Engineer: The target is ElaA, a protein from Enterobacterales, and the site is a set of strands with their adjoining loops.

The target sequence, possibly a single domain, is: MDGDDLVGDNRHILGWHQDELVAYARILKSDNESDPVVIGRVIVSDAWRGAKLGQQLMAKTLESCGRHWPDKPLYLGAQAHLQPFYARFGFIPVTDVYDEDGIPHRGMAREVHQA

The starting nanobody, numbered sequentially along its chain, is: QGQLVESGGGLVQPGGSLRLSCADAGSFDGALIIGWYRQAPGKERELVARIFLRSDIKYADFVKGRFTISRDNAKSTLYLQMNSLKPEDTAMYYCAKIIYDSPSDRKDYWGQGTRVTVSA

Analyst: Every structure and binding outcome here is computed rather than measured.

Engineer: In the binder, Arg50 hydrogen-bonds to the target's Ser34 backbone, and Pro103 rests on target Tyr75, Gly77 and Tyr98. Which way does R50Y/P103S move binding?

Analyst: Sharply downward, in the prediction. No reliable pose emerges, and neither change can be blamed alone.

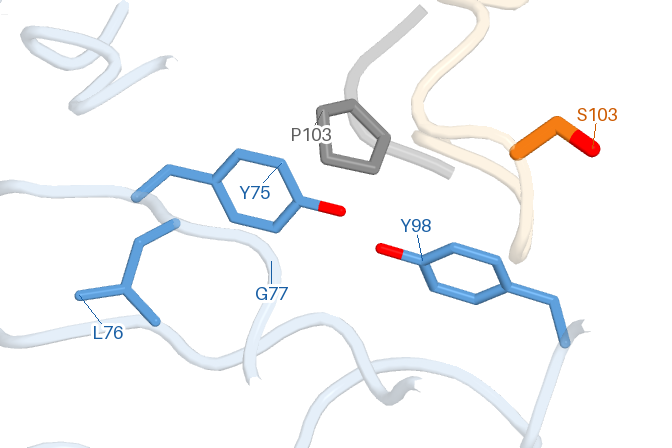
P103S is overlaid on the earlier pose, with the old side chain gray, the new one orange, and target Tyr75, Gly77 and Tyr98 blue. These views use one predicted model apiece and draw its polar contacts as dashes; the description keeps to bonds found in a majority of the models.

Engineer: Leu53 in CDR2 touches target Ile92, Val94, Ala109 and Glu111. Is L53A a keep, a cut, or indifferent?

Analyst: Keep; predicted binding improves, making this the baseline. Alanine retains only Glu111, but binder Arg54 gains target Ile92, and binder Asp56 hydrogen-bonds to target His113. Less bulk may let the loop settle closer.

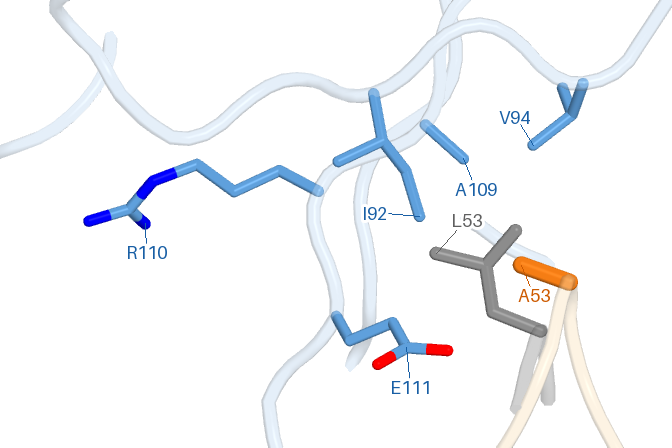
L53A appears beside target Ile92, Val94, Ala109 and Glu111.

Engineer: Binder Phe52 lies against target Pro36, Pro73 and Ala109, and binder Pro103 against Tyr75 and Gly77. How would you classify F52I/P103H?

Analyst: Affinity-reducing, as modelled. The nanobody repositions, with its Ile52 on target Tyr75 and its His103 backbone bonded to target Arg41. The original rings may suit the earlier pose better.

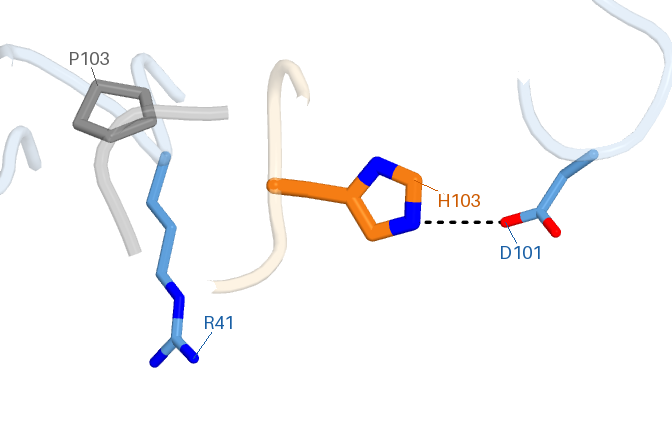
P103H is shown near target Arg41 and Asp101, with the old binder overlaid on the new pose.

Engineer: Gly30 in CDR1 grazes target Val94, and binder Ala53 touches Glu111. Briefly, G30A/A53T and binding?

Analyst: Predicted to impair it greatly. Ala30 makes no stable contact. Thr53 reaches target Val94 and hydrogen-bonds to Glu111, but binder Asp56 stops packing against His113. Threonine's branch may displace the loop, though either change could be responsible.

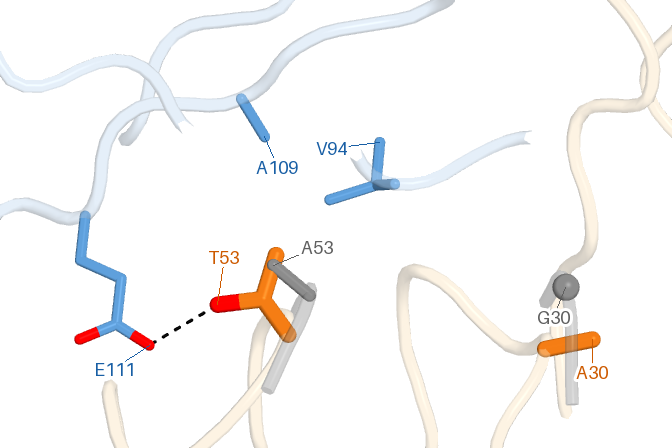
G30A/A53T appears with target Val94, Ala109 and Glu111.

Engineer: Back to binder Phe52, on the target's two prolines and Ala109, and binder Pro103, on Tyr75 and Gly77. Is F52Y/P103N an upgrade or a downgrade?

Analyst: Neither; the prediction is a sideways move, so the baseline stays. In an altered pose, Tyr52 keeps target Pro36, while Asn103 touches target Arg41 and bonds through its backbone to Arg26. The new contacts may offset those lost.

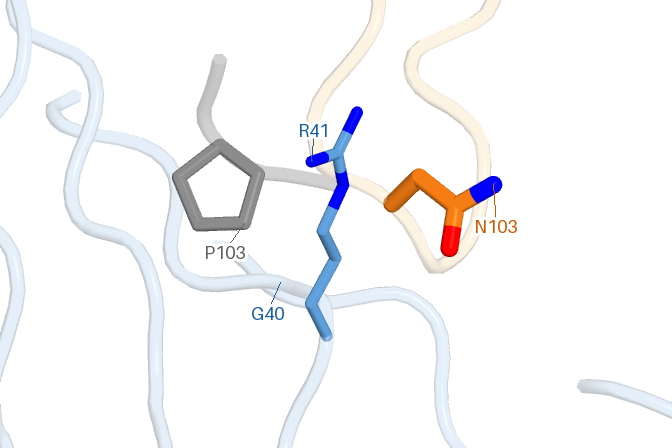
P103N is shown near target Gly40 and Arg41, with the old binder overlaid on the new pose.

Engineer: Ser102 in CDR3 leans on target Tyr98. Does S102F lose affinity?

Analyst: Yes, predicted affinity falls steeply. There is no dependable pose to explain why; perhaps this loop, as arranged, cannot accommodate a ring.

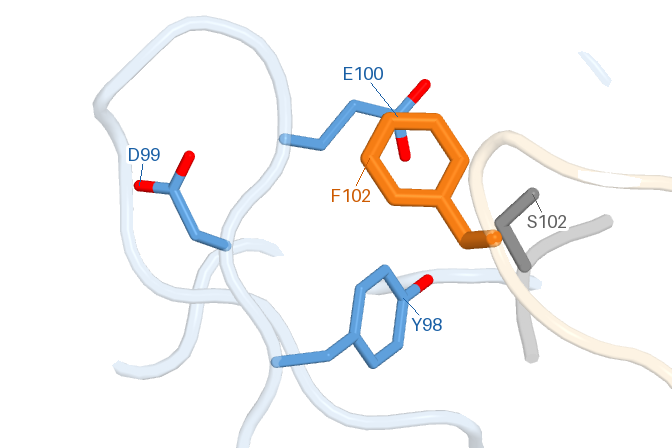
S102F is overlaid on the earlier pose beside target Tyr98, Asp99 and Glu100.

Engineer: Binder Pro103 meets target Tyr75 and Gly77, and binder Arg106 forms a salt bridge with Asp35. Which direction for P103L/R106N?

Analyst: Far downward in computed binding, with no trustworthy pose. Losing the charge pair plausibly hurts, but its effect is not isolated.

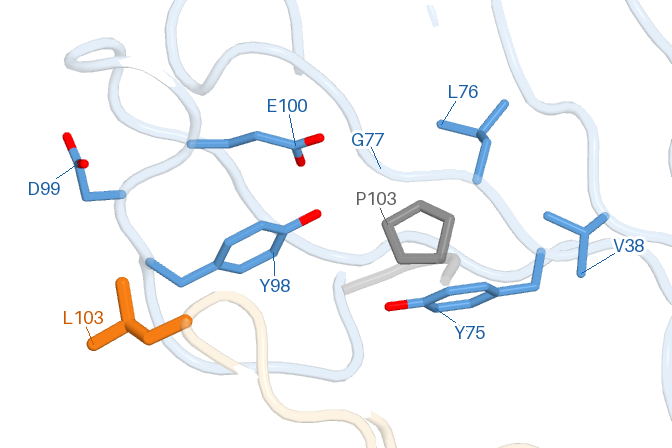
P103L is overlaid on the earlier pose near target Tyr75, Gly77 and Tyr98.

Engineer: In CDR3, Asp101 only brushes target Tyr98, and Asp105 has no lasting contact. Your call on D101R/D105N?

Analyst: Keep; modelled binding improves, and both changes join the baseline. Arg101 forms a salt bridge with target Asp96, lies against Tyr98 and bonds through its backbone to Tyr75. Asn105 stays unengaged, while binder Ser102 and Pro103 lose their packing. The bridge is a likely contributor, though shedding two negative charges near an acidic surface may also help.

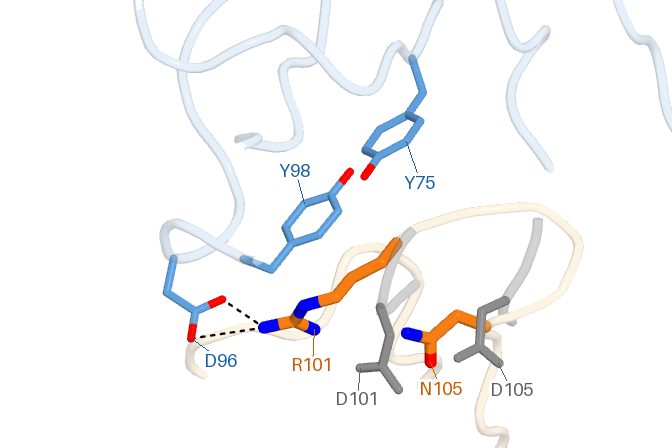
D101R/D105N appears with target Tyr75, Asp96 and Tyr98.

Engineer: Binder Arg101 holds those three target residues, and binder Ser55 hydrogen-bonds to target Glu111 and Ala115. Is S55G/R101G enhancing, reducing or neutral?

Analyst: Strongly affinity-reducing, by prediction, and no clear pose remains. Two glycines remove side-chain interactions and may loosen both loops.

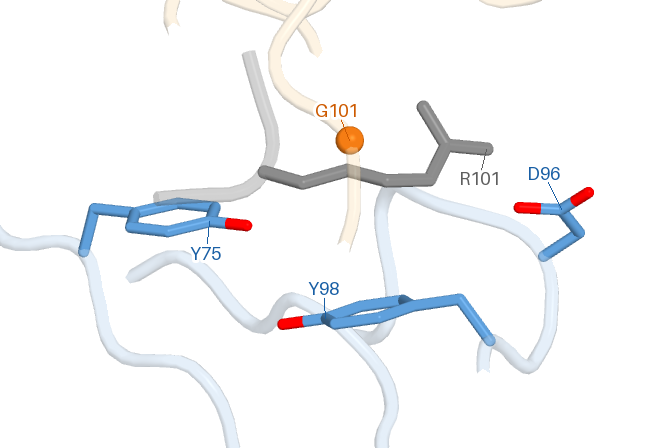
R101G is overlaid on the earlier pose beside target Tyr75, Asp96 and Tyr98.

Engineer: Binder Tyr100 contacts target Val38 and Tyr75, next to Arg101's bridge to target Asp96. What does Y100F/R101S do to binding?

Analyst: Impairs it, as computed. Phe100 keeps only Tyr75, and Ser101 scarcely reaches target Tyr98. Binder Ser102 and Pro103 regain their packing, apparently too little to compensate.

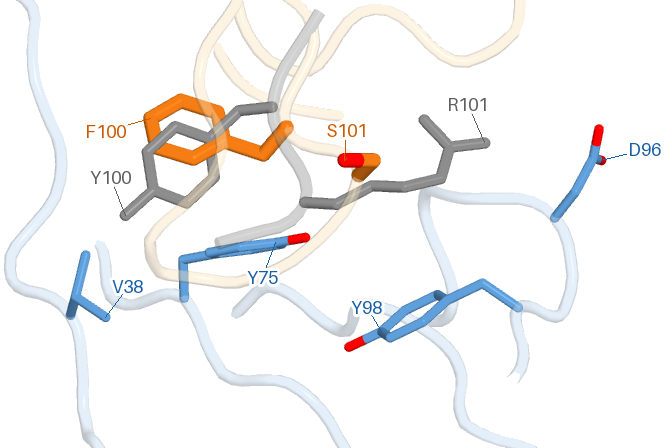
Y100F/R101S appears with target Val38, Tyr75, Asp96 and Tyr98.

Engineer: R101P changes only the binder arginine that engages target Tyr75, Asp96 and Tyr98. Upgrade or downgrade?

Analyst: A predicted downgrade. Pro101 just skims Tyr98, although binder Pro103 recovers target Gly77. This supports a role for arginine, though proline also constrains the backbone and removes its hydrogen-bond donor.

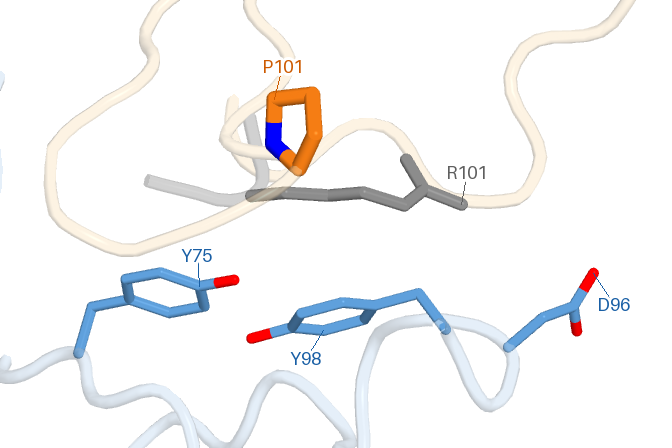
R101P is shown beside target Tyr75, Asp96 and Tyr98.

Engineer: Binder Ala53 sits against target Glu111. Does A53I cost affinity?

Analyst: Yes, a large loss is predicted, with no convincing pose. Since alanine also outperforms leucine and the threonine-containing variant, space here seems tight, especially for branching near the backbone.

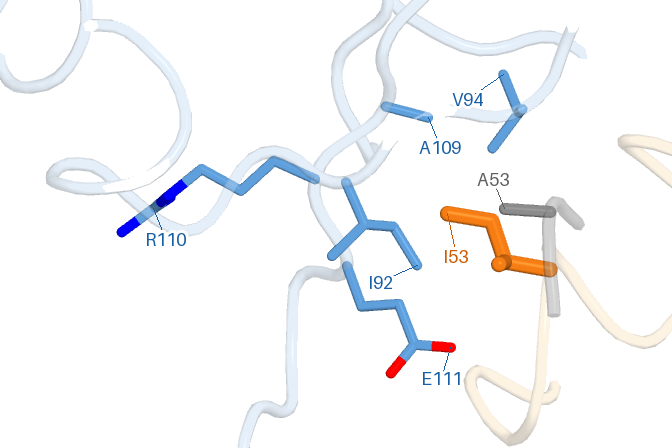
A53I appears with target Ile92, Val94, Ala109 and Glu111.

Engineer: In the current baseline, binder Ser102 has no stable target contact. Which way does S102F move binding here?

Analyst: Upward, in the prediction, and it enters the baseline. Phe102 nestles against target Leu28, Val38 and Gly40, its backbone bonding to Tyr98. Binder Pro103 and Ser104 pick up target Glu100, while Arg101 loses its backbone bond to target Tyr75. The same change fares badly before D101R/D105N, so that pair probably rearranges CDR3, letting the ring reach a hydrophobic patch.

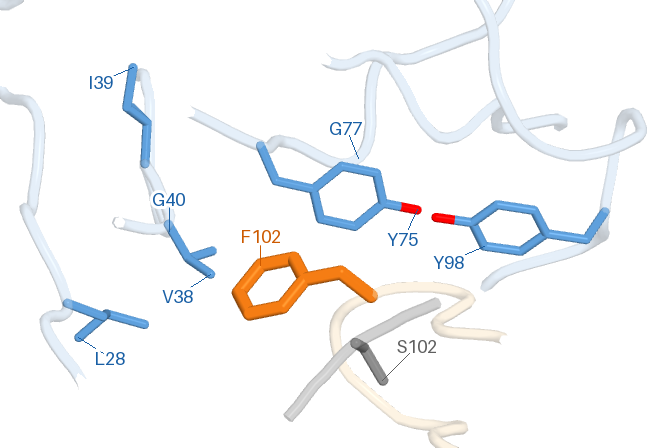
S102F is shown among target Leu28, Val38, Gly40 and Tyr98.

Engineer: Binder Asp56 hydrogen-bonds to target Glu111, Val112 and His113, and binder Arg106 pairs with Asp35. Keep, cut or indifferent on D56L/R106G?

Analyst: Cut; expected binding worsens greatly, and the pose is unresolved. Neither replacement has a polar side chain, so two anchors probably go at once.

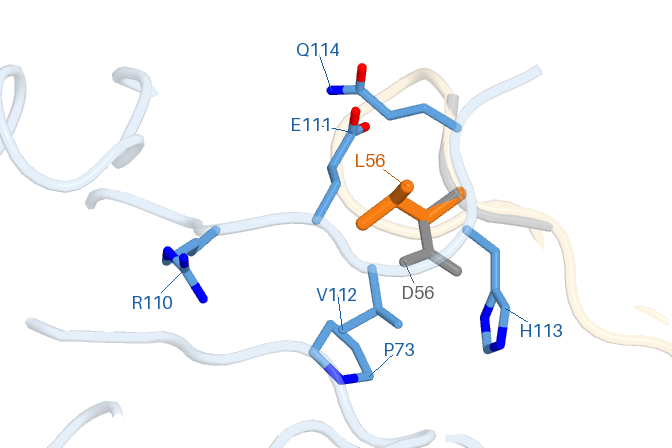
D56L is overlaid on the earlier pose near target Glu111, Val112 and His113.

Engineer: Take that same Asp56 network, plus binder Phe52 on target Pro36, Pro73 and Ala109. How does F52R/D56L classify?

Analyst: Severely affinity-reducing, as modelled. The pose shifts, with Arg52 bridging to target Glu111 and Leu56 holding nothing steadily. One charge pair seems a poor substitute for ring packing and several hydrogen bonds.

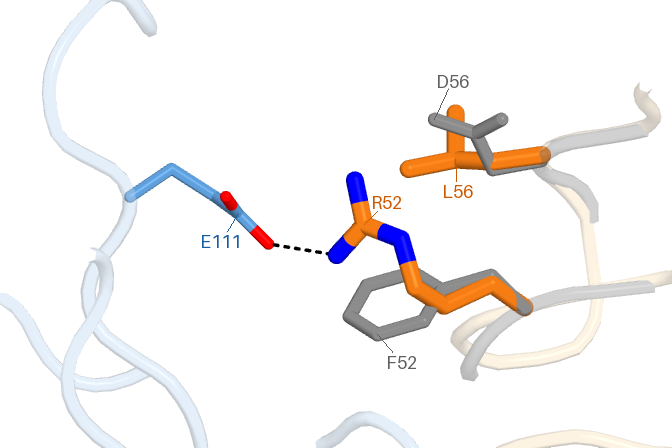
F52R/D56L is shown near target Glu111, with the old binder overlaid on the new pose.

Engineer: Binder Arg50 holds target Ser34, and binder Arg101 holds Asp96 and Tyr98. Briefly, R50Q/R101N and binding?

Analyst: Predicted to impair it badly. The nanobody sits differently, with Gln50 disengaged and Asn101 just grazing target Glu100. Shorter, neutral amides probably lack the reach or charge required.

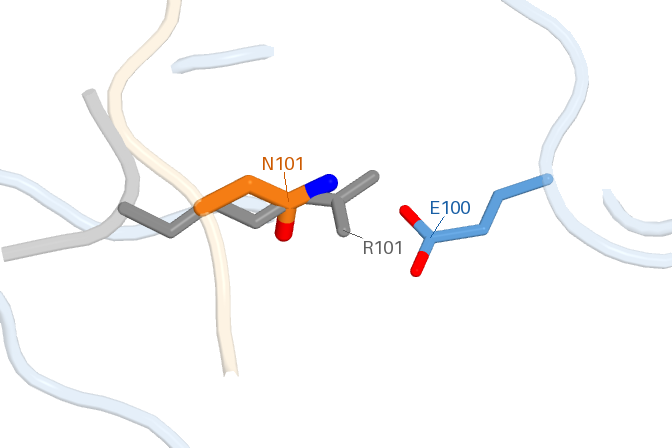
R101N is shown near target Glu100, with the old binder overlaid on the new pose.

Engineer: Which design is best overall?

Analyst: The one carrying L53A/D101R/D105N/S102F. Its predicted binding is far better than the starting design's, and its interface is modelled with confidence.

Its sequence is: QGQLVESGGGLVQPGGSLRLSCADAGSFDGALIIGWYRQAPGKERELVARIFARSDIKYADFVKGRFTISRDNAKSTLYLQMNSLKPEDTAMYYCAKIIYRFPSNRKDYWGQGTRVTVSA

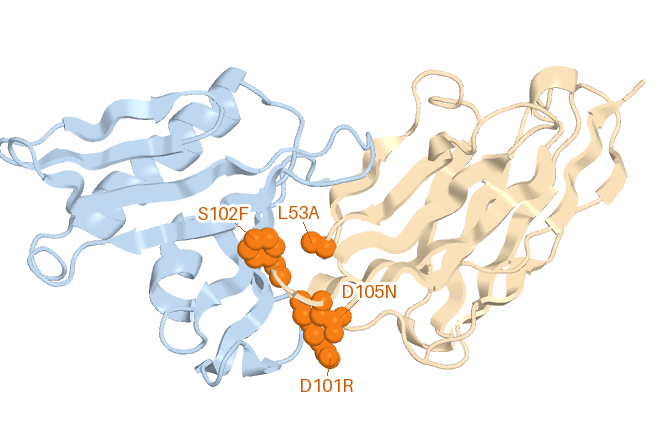
The whole final complex shows the target in pale blue and the binder in pale orange, with side chains that differ from the start as orange spheres.

Engineer: What does this target want from a binder?

Analyst: In CDR2, the predictions favor an aromatic ring at 52 against target Pro36 and Pro73, a small alanine at 53, and polar Ser55 and Asp56 along target Glu111 to His113. In CDR3, they favor arginine at 101 opposite target Asp96 and, with Arg101 and Asn105 in place, phenylalanine at 102 against target Leu28 and Val38.

They also favor retaining binder Arg50 at target Ser34, Tyr100 at target Tyr75 and Arg106 at target Asp35, although these positions, like 52, 55 and 56, change only in pairs. They argue against bulk or branching at 53, stripping polar anchors, and judging a CDR3 change apart from its neighbors.